Biochemist: An isoleucine sits among glutamates and aspartates at this site on an ASCH domain-containing protein from Alteromonadales. Our binder is a 93-residue miniprotein.

Target: MKLYRGVSEQVPDGIQDNPYIVLPRQPRNSDQNVHEVADEWFAQDFKIRARSQTIFCSTDIEQAKEYSGDYGYLLEITIPDGKACTLIFSEEVNDFLEIEIDISDTKDEQQITNWLQSKAYQSVHKPDDLPKGFEGEVMLYCEQYEVRNI

Starting binder: EREFFDADDEDRVDIRDLAQSLINKGGYDTEFAYALYRAYRRVNYNSDFEDDDSNTINMEELLLVLEKLIEYFGVDEEDLDVDKILEIFRELL

Folding the sequences together gives this model.
């Protein structure tokens, strides 16, 4: 299954390091409290800080394009042969920002963790192990990934 | 007195509050609210706005978001009651 990522700044083709392993992501367009609570929740249940240390991808190329805007770039993402990865996703969540619509108080940790629990998040270790026909956001944990501009 | 044509940049509504009011009062569903939020993100990402105001929207930005819903997010123009949406926006000011 193919992974796509939209970016505002050009990324060269080839192998890229995951920069968030060293310098975890801070939220730009999402609620800080939701980010922090969810990141810890994923760390407990998946042993991965999925909000702060993953590459956000989508199996839906049109969804990936929304992050590129009108003037950005679209990447196909692959995992180099022999490199490990973990892909975290939910078949019930197309985009993580849905939590900010679904819960009534982004300061309420219990609402955040209840939402996360209710979405039955899963992990797989190869893109081909994603559910057949899955379309949606995938949080990719890896040391390196390969970029092809498309 | 009702605020009818307040298009000032300073008159901003929380996008989450707008989405909830569109569901509760506008007859829209949660899928529409998700699309609205995604369209808002696309508009906000392409703007010169500072991130400090990242969850708010004014009327000019809302009109742009509605255009993005039609162009990029698969919303049929016939399904947008723009007058009602603007009414709900103004009630939240």
């Amino acid at each position: 299954m193919k992974l796509y990522r939209g970016v505002s700044e050009q990324v060269p083709d080839g192998i890229q390091d995951n920069p968030y392993i060293v310098l975890p992501r801070q939220p730009r367009n999402s609620d800080q409290n939701v980010h922090e609570v969810a990141d810890e929740w994923f760390a407990q249940d998946f042993k991965i800080r999925a909000r702060s240390q993953t590459i956000f991808c989508s199996t839906d190329i049109e969804q990936a394009k929304e992050y590129s805007g009108d003037y950005g770039y679209l990447l196909e993402i692959t995992i180099p042969d022999g490199k490990a990865c973990t892909l975290i996703f939910s078949e019930e969540v197309n985009d993580f920002l849905e939590i900010e619509i679904d819960i009534s108080d982004t300061k309420d940790e219990q609402q955040i963790t209840n939402w996360l629990q209710s979405k039955a998040y899963q992990s797989v270790h190869k893109p081909d192990d994603l559910p057949k026909g899955f379309e949606g956001e995938v949080m990719l944990y890896c040391e390196q990934y390969e970029v092809r501009n498309i | 007195e009702r605020e009818f044509f307040d298009a000032d940049d300073e008159d901003r509504v929380d996008i989450r509050d707008l989405a909830q009011s569109l569901i509760n009062k506008g007859g829209y569903d949660t899928e529409f609210a998700y699309a609205l939020y995604r369209a808002y993100r696309r508009v906000n990402y392409n703007s010169d706005f500072e991130d400090d105001d990242s969850n708010t929207i004014n009327m000019e930005e809302l009109l742009l978001v509605l255009e993005k819903l039609i162009e990029y997010f698969g919303v049929d123009e016939e399904d947008l009651d723009v007058d009602k949406i603007l009414e709900i926006f103004r009630e939240l000011l």

How do they meet?

Structural biologist: Mainly through the binder's third helix, which runs from that isoleucine, target Ile101, past target Asp95 and Glu66 to the loop carrying Asp70. Every structure here is predicted, and every outcome is computed from those structures rather than measured.

Biochemist: What happens with Tyr34→Leu, Arg42→Lys and Phe73→Lys in the binder's third and fourth helices?

Structural biologist: The calculation heavily disfavors that variant. Originally, Tyr34 lies against target Glu98 and Ile101 and hydrogen-bonds to Asp102, Arg42 pairs with target Asp70, and Phe73 rests on target Glu66. The variant has no reliable placement, so the responsible mutation is unclear.

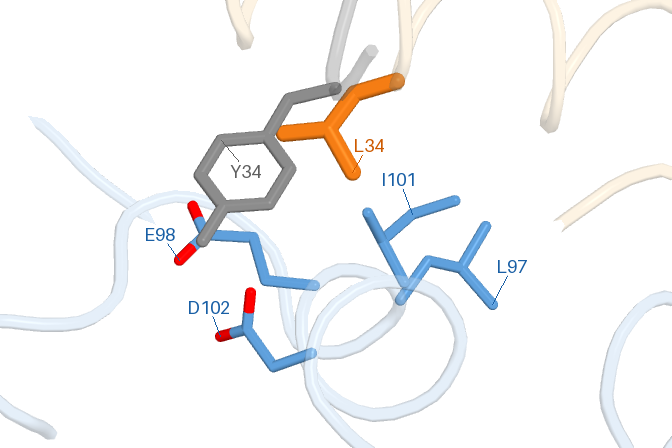
Tyr34→Leu near target Glu98, Ile101 and Asp102, with the old side chain gray, the new one orange and target residues blue. Throughout, dashed lines are the polar contacts of just the one model drawn; the description keeps to bonds found in a majority of the models.

Biochemist: And Tyr34→Arg, Arg38→His and, in a loop, Ser54→Asp?

Structural biologist: The modelled interaction gets much weaker, again without a trustworthy pose. Ser54 has no lasting contact to lose, but Arg38 bonds to target Glu66 and Asn94. Shorter, mostly neutral histidine may replace it poorly, though Tyr34 changes too.

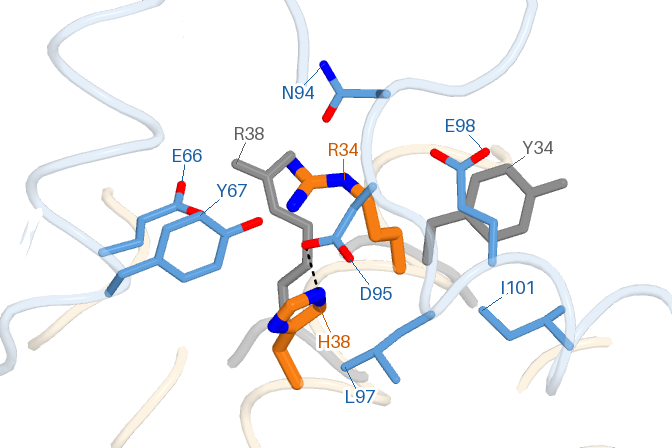
Tyr34→Arg and Arg38→His near target Glu66, Asn94 and Ile101.

Biochemist: What about Ala33→Tyr alone, in the third helix?

Structural biologist: It is strongly disfavored by the calculation. Alanine just grazes target Ile101, and with tyrosine the docking becomes uncertain. I infer there is too little room for a ring.

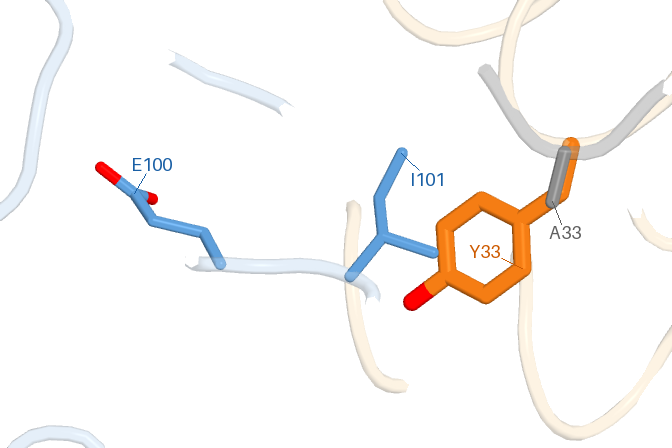
Ala33→Tyr beside target Glu100 and Ile101.

Biochemist: Asn46→Ser, Asp51→Gln and Tyr72→Asn?

Structural biologist: The predicted interaction is essentially unchanged. Position 46 trades packing on target Gly69 for a brush with Asp70, position 72 loses its faint touch on Asp70, and loop position 51 stays unengaged. The starting design remains the current lead.

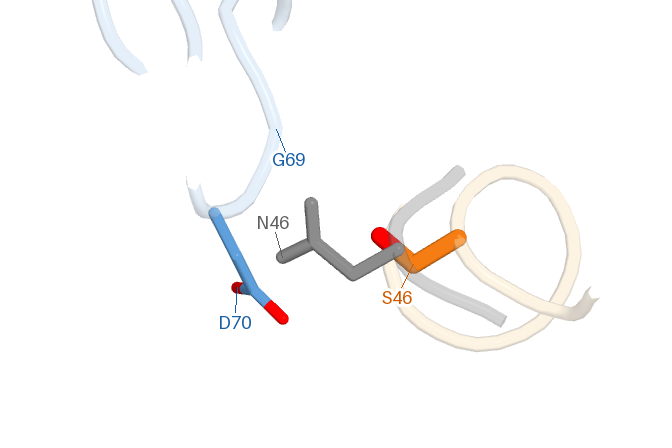
Asn46→Ser beside target Gly69 and Asp70.

Biochemist: How does the loop mutation Asn55→Met fare?

Structural biologist: The modelled interaction gets much stronger, and this becomes the current lead. Asparagine only skims target Asn29 and Glu100, whereas methionine settles against Asn29 and Ser30. Its longer, flexible side chain probably fits this loop surface better. Binder Arg38 also gains a salt bridge to target Asp95.

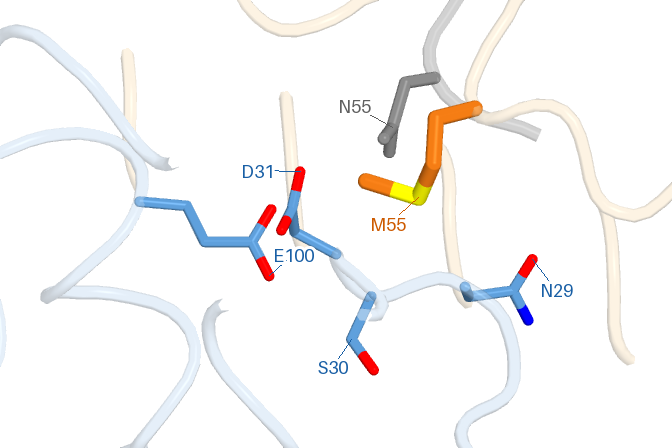
Asn55→Met near target Asn29, Ser30 and Glu100.

Biochemist: With Met55 in place, what about Arg41→His, Arg42→Glu and Tyr45→Phe?

Structural biologist: The calculation disfavors them by a wide margin, and no dependable pose emerges. In the current lead, Arg41 bridges target Glu66 and Asp95, Arg42 pairs with target Asp70, and Tyr45 leans on target Arg28 and Tyr67. Replacing both arginines and adding an acid plausibly suits this negative surface badly.

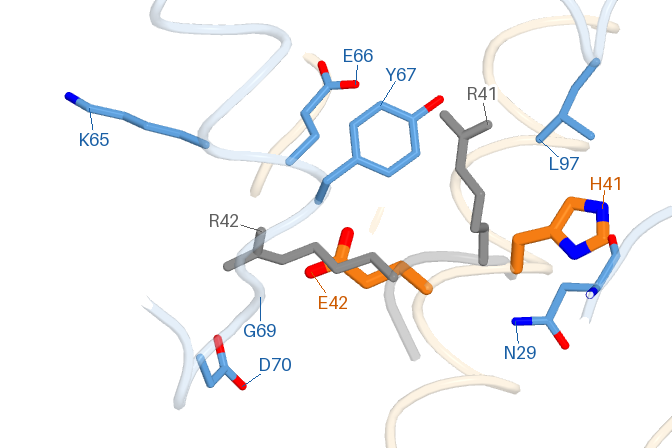
Arg41→His and Arg42→Glu near target Glu66, Tyr67 and Asp70.

Biochemist: Tyr72→Glu, in the fourth helix?

Structural biologist: The modelled interaction gets weaker. Tyrosine lightly touches target Glu62, Lys65 and Glu66, while glutamate lands near target Asp70, suggesting charge repulsion. Binder Arg42 also loses its hydrogen bond to the target's Lys65 backbone.

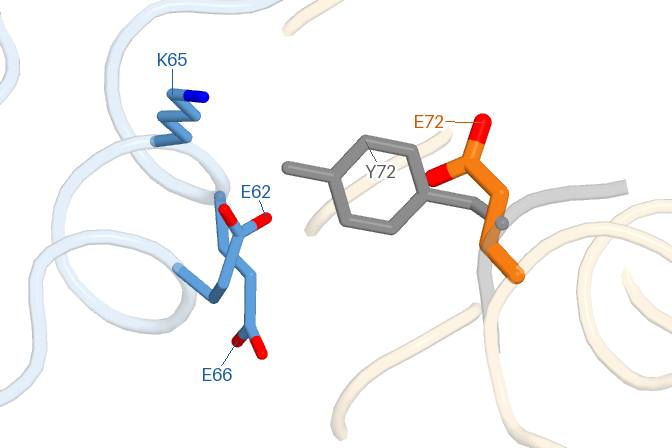
Tyr72→Glu near target Glu62, Lys65 and Glu66.

Biochemist: What of Thr30→Lys, Ala33→Gly and Arg42→Leu, all in the third helix?

Structural biologist: The calculation favors this variant, making it the current lead. Lys30 turns a marginal contact into a salt bridge with target Asp102, and Gly33 eases off target Ile101, where alanine had come to pack. Leu42 gives up arginine's backbone hydrogen bonds and bridge to target Asp70, instead resting on Glu66 and Gly69. The pose shifts as well, so no single mutation earns the credit.

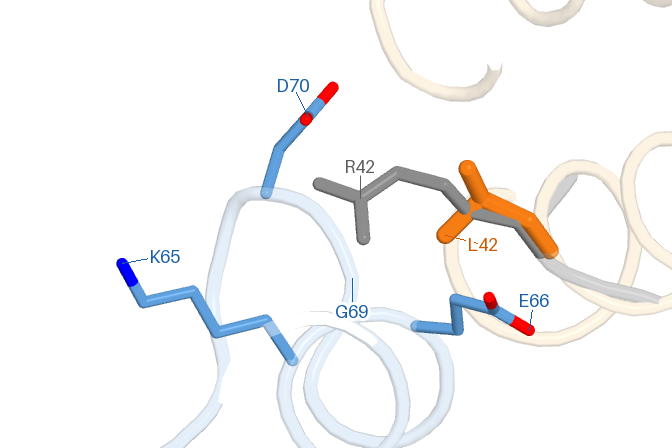
Arg42→Leu near target Glu66, Gly69 and Asp70.

Biochemist: Building on that, Arg16→Lys in the second helix?

Structural biologist: The calculation sees little difference, so arginine stays. Its salt bridges to target Asp31 and Glu100 give way to lysine's hydrogen bonds with the Glu100 and Ile103 backbone. Binder Gln20 and Tyr37 lose hydrogen bonds, so gains and losses may cancel.

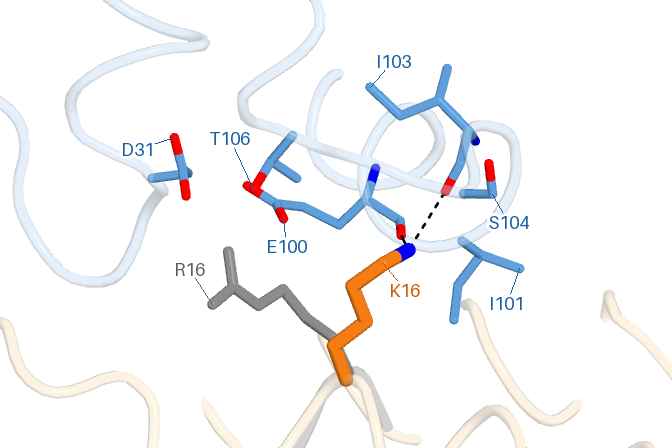
Arg16→Lys near target Asp31, Glu100 and Ile103.

Biochemist: Asn46→Leu, toward the end of the third helix?

Structural biologist: That makes the modelled interaction far weaker. Asn46 now hydrogen-bonds to both the backbone and side chain of target Asp70. Leucine's side chain cannot, and it disengages, while binder Arg41 loses its bridge to target Glu66. A polar group seems to matter here.

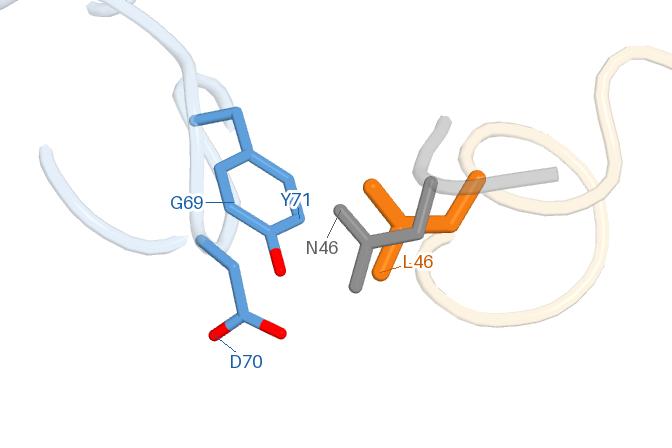
Asn46→Leu beside target Gly69, Asp70 and Tyr71.

Biochemist: And Asn46→Phe with Asp53→Asn and Lys68→Arg?

Structural biologist: They are sharply disfavored by the calculation. Phe46 packs against target Ser8, Tyr67, Ser68 and Gly69 but gives up the hydrogen bonds to Asp70, and Arg68 drops lysine's salt bridge to that aspartate. Loop position 53 switches its backbone partner from target Asn29 to Arg28. Binder Arg38 and Arg41 lose salt bridges too, which the new packing apparently cannot offset.

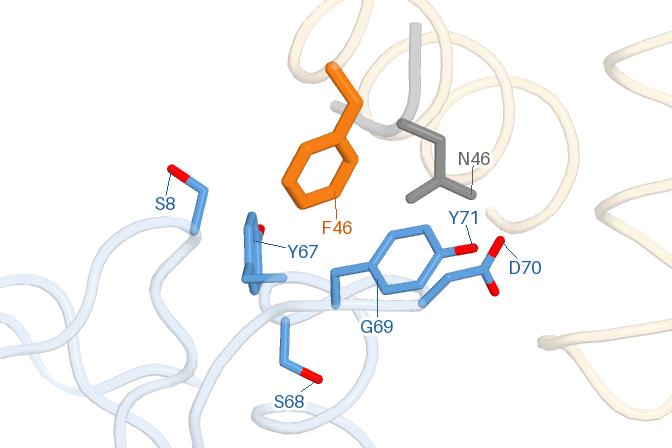
Asn46→Phe near target Ser8, Tyr67, Gly69 and Asp70.

Biochemist: What about Asn46→Ser by itself?

Structural biologist: The modelled interaction holds steady, and asparagine is retained. Serine keeps the packing and backbone hydrogen bond at target Asp70, losing the side-chain bond. This suggests that a small polar residue reaching that backbone is enough.

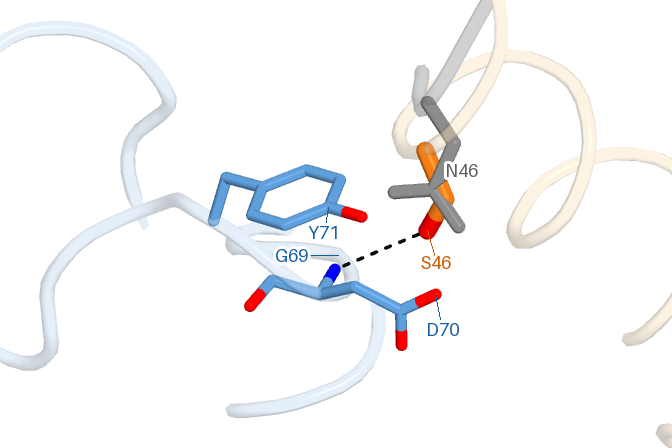
Asn46→Ser beside target Gly69, Asp70 and Tyr71.

Biochemist: Arg41→Ala, Glu71→Tyr and Tyr72→Asn?

Structural biologist: The modelled interaction weakens. Ala41 contacts only target Asn29, forfeiting arginine's bridges to Glu66 and Asp95 and its hold on Tyr67 and Leu97. Asn72 loses the hydrogen bond that tyrosine now makes to target Asp70. Tyr71 removes a negative charge near Asp70, but any relief seems outweighed.

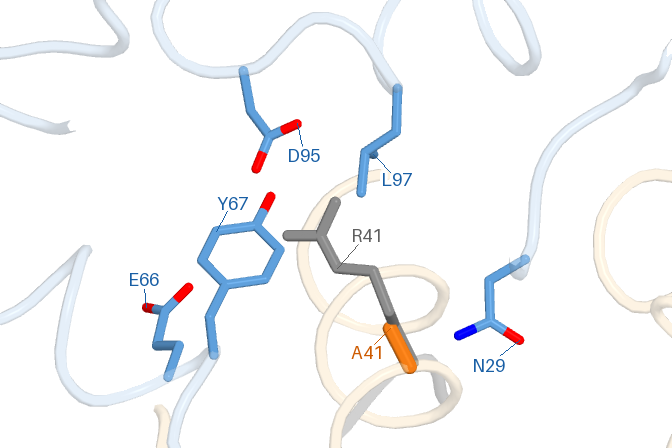
Arg41→Ala near target Asn29, Glu66, Tyr67 and Asp95.

Biochemist: How about Ile23→Val, Arg38→Gln and Tyr45→His?

Structural biologist: The calculation strongly disfavors the combination and cannot place it convincingly. Ile23, in the second helix, scarcely reaches target Ile101. Arg38's bridges to target Glu66 and Asp95, or Tyr45's packing on target Arg28 and Tyr67, are likelier to be missed.

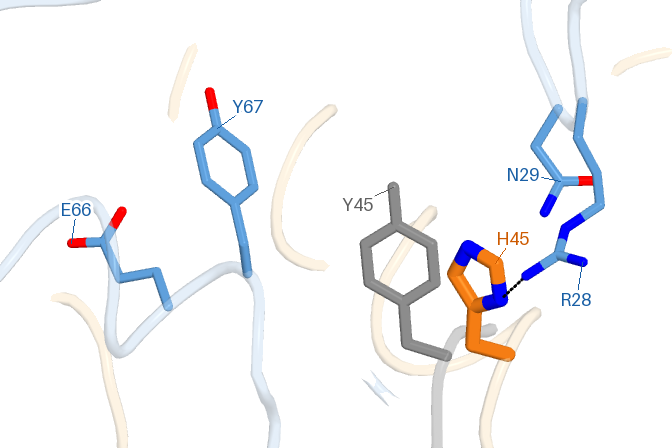
Tyr45→His near target Arg28 and Tyr67.

Biochemist: Tyr34→Ile, Arg38→Asp and Tyr40→Gln?

Structural biologist: The modelled interaction becomes much weaker. Asp38 puts a negative charge beside target Glu66 and Asp95, probably turning attraction into repulsion. Ile34 packs on target Asp95, Leu97 and Glu98, abandoning Ile101 and Asp102, and Gln40 loses a slight contact with target Asn29. Their separate effects are unresolved.

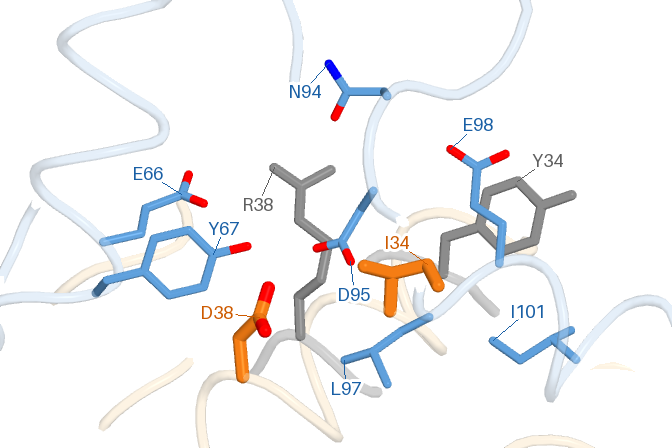
Tyr34→Ile and Arg38→Asp near target Glu66, Asp95 and Ile101.

Biochemist: And Gln20→Leu, Tyr34→Lys and Tyr37→Leu?

Structural biologist: This variant is favored by the calculation and becomes the current lead. Lys34 keeps tyrosine's packing on target Glu98 and Ile101 and turns the Asp102 hydrogen bond into a salt bridge. Leu37 retains contact only with target Ile101, and Leu20 grazes it, both shedding their predecessors' hydrogen bonds. Binder Arg16 exchanges salt bridges for backbone hydrogen bonds. Nonpolar carbon around the isoleucine and positive charge beside it may help, but the contacts don't fully explain the gain.

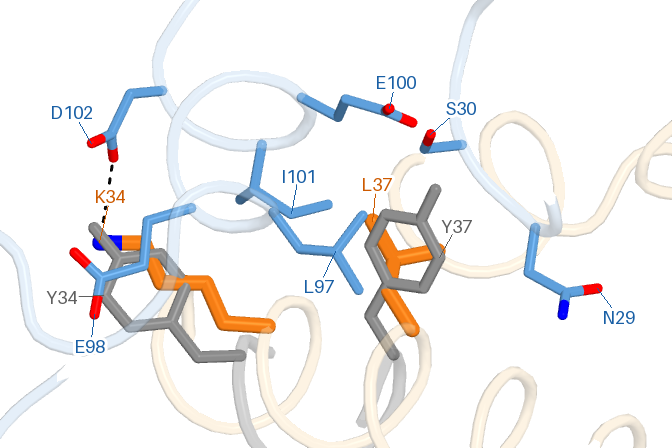
Tyr34→Lys and Tyr37→Leu near target Glu98, Ile101 and Asp102.

Biochemist: What does Asp51→Arg do in the loop?

Structural biologist: The modelled interaction is about the same, so aspartate stays. It has no persistent partner, and arginine merely comes near the like-charged target Arg28, apparently at little cost.

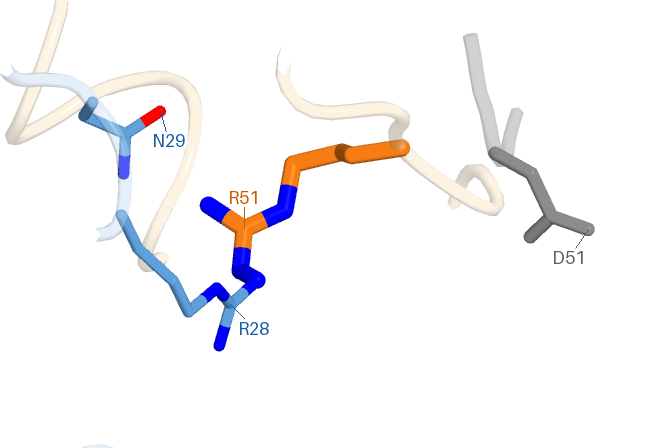
Asp51→Arg near target Arg28 and Asn29, with the old binder laid onto the new pose.

Biochemist: Which design comes out best overall?

Structural biologist: The one combining Gln20→Leu, Thr30→Lys, Ala33→Gly, Tyr34→Lys, Tyr37→Leu, Arg42→Leu and Asn55→Met. Its interface is confidently predicted, and its modelled interaction is far stronger than the starting design's.

Final binder: EREFFDADDEDRVDIRDLALSLINKGGYDKEFGKALLRAYRLVNYNSDFEDDDSMTINMEELLLVLEKLIEYFGVDEEDLDVDKILEIFRELL

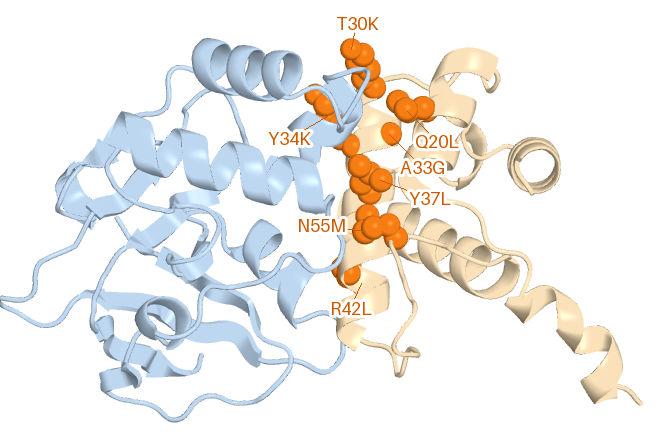
The final complex, with the target pale blue, the binder pale orange and side chains that differ from the start as orange spheres.

Biochemist: So what does this target want from a binder?

Structural biologist: The predictions favor arginines at binder positions 38 and 41, facing target Glu66 and Asp95, although neither is tested alone. Around target Ile101, they favor a combination of Lys30, Leu37 and Lys34, whose tip reaches Asp102. Methionine at 55, against target Asn29 and Ser30, gives the clearest individual gain. Position 46 suits a small polar residue, 16 accepts arginine or lysine, and 42 can be leucine. Tyr45 covers target Arg28 and Tyr67, while Lys68 and Tyr72 engage target Asp70. The predictions argue against a bulky ring at 33, large hydrophobic residues at 46, and new acids facing the target's own, as at 38 or 72.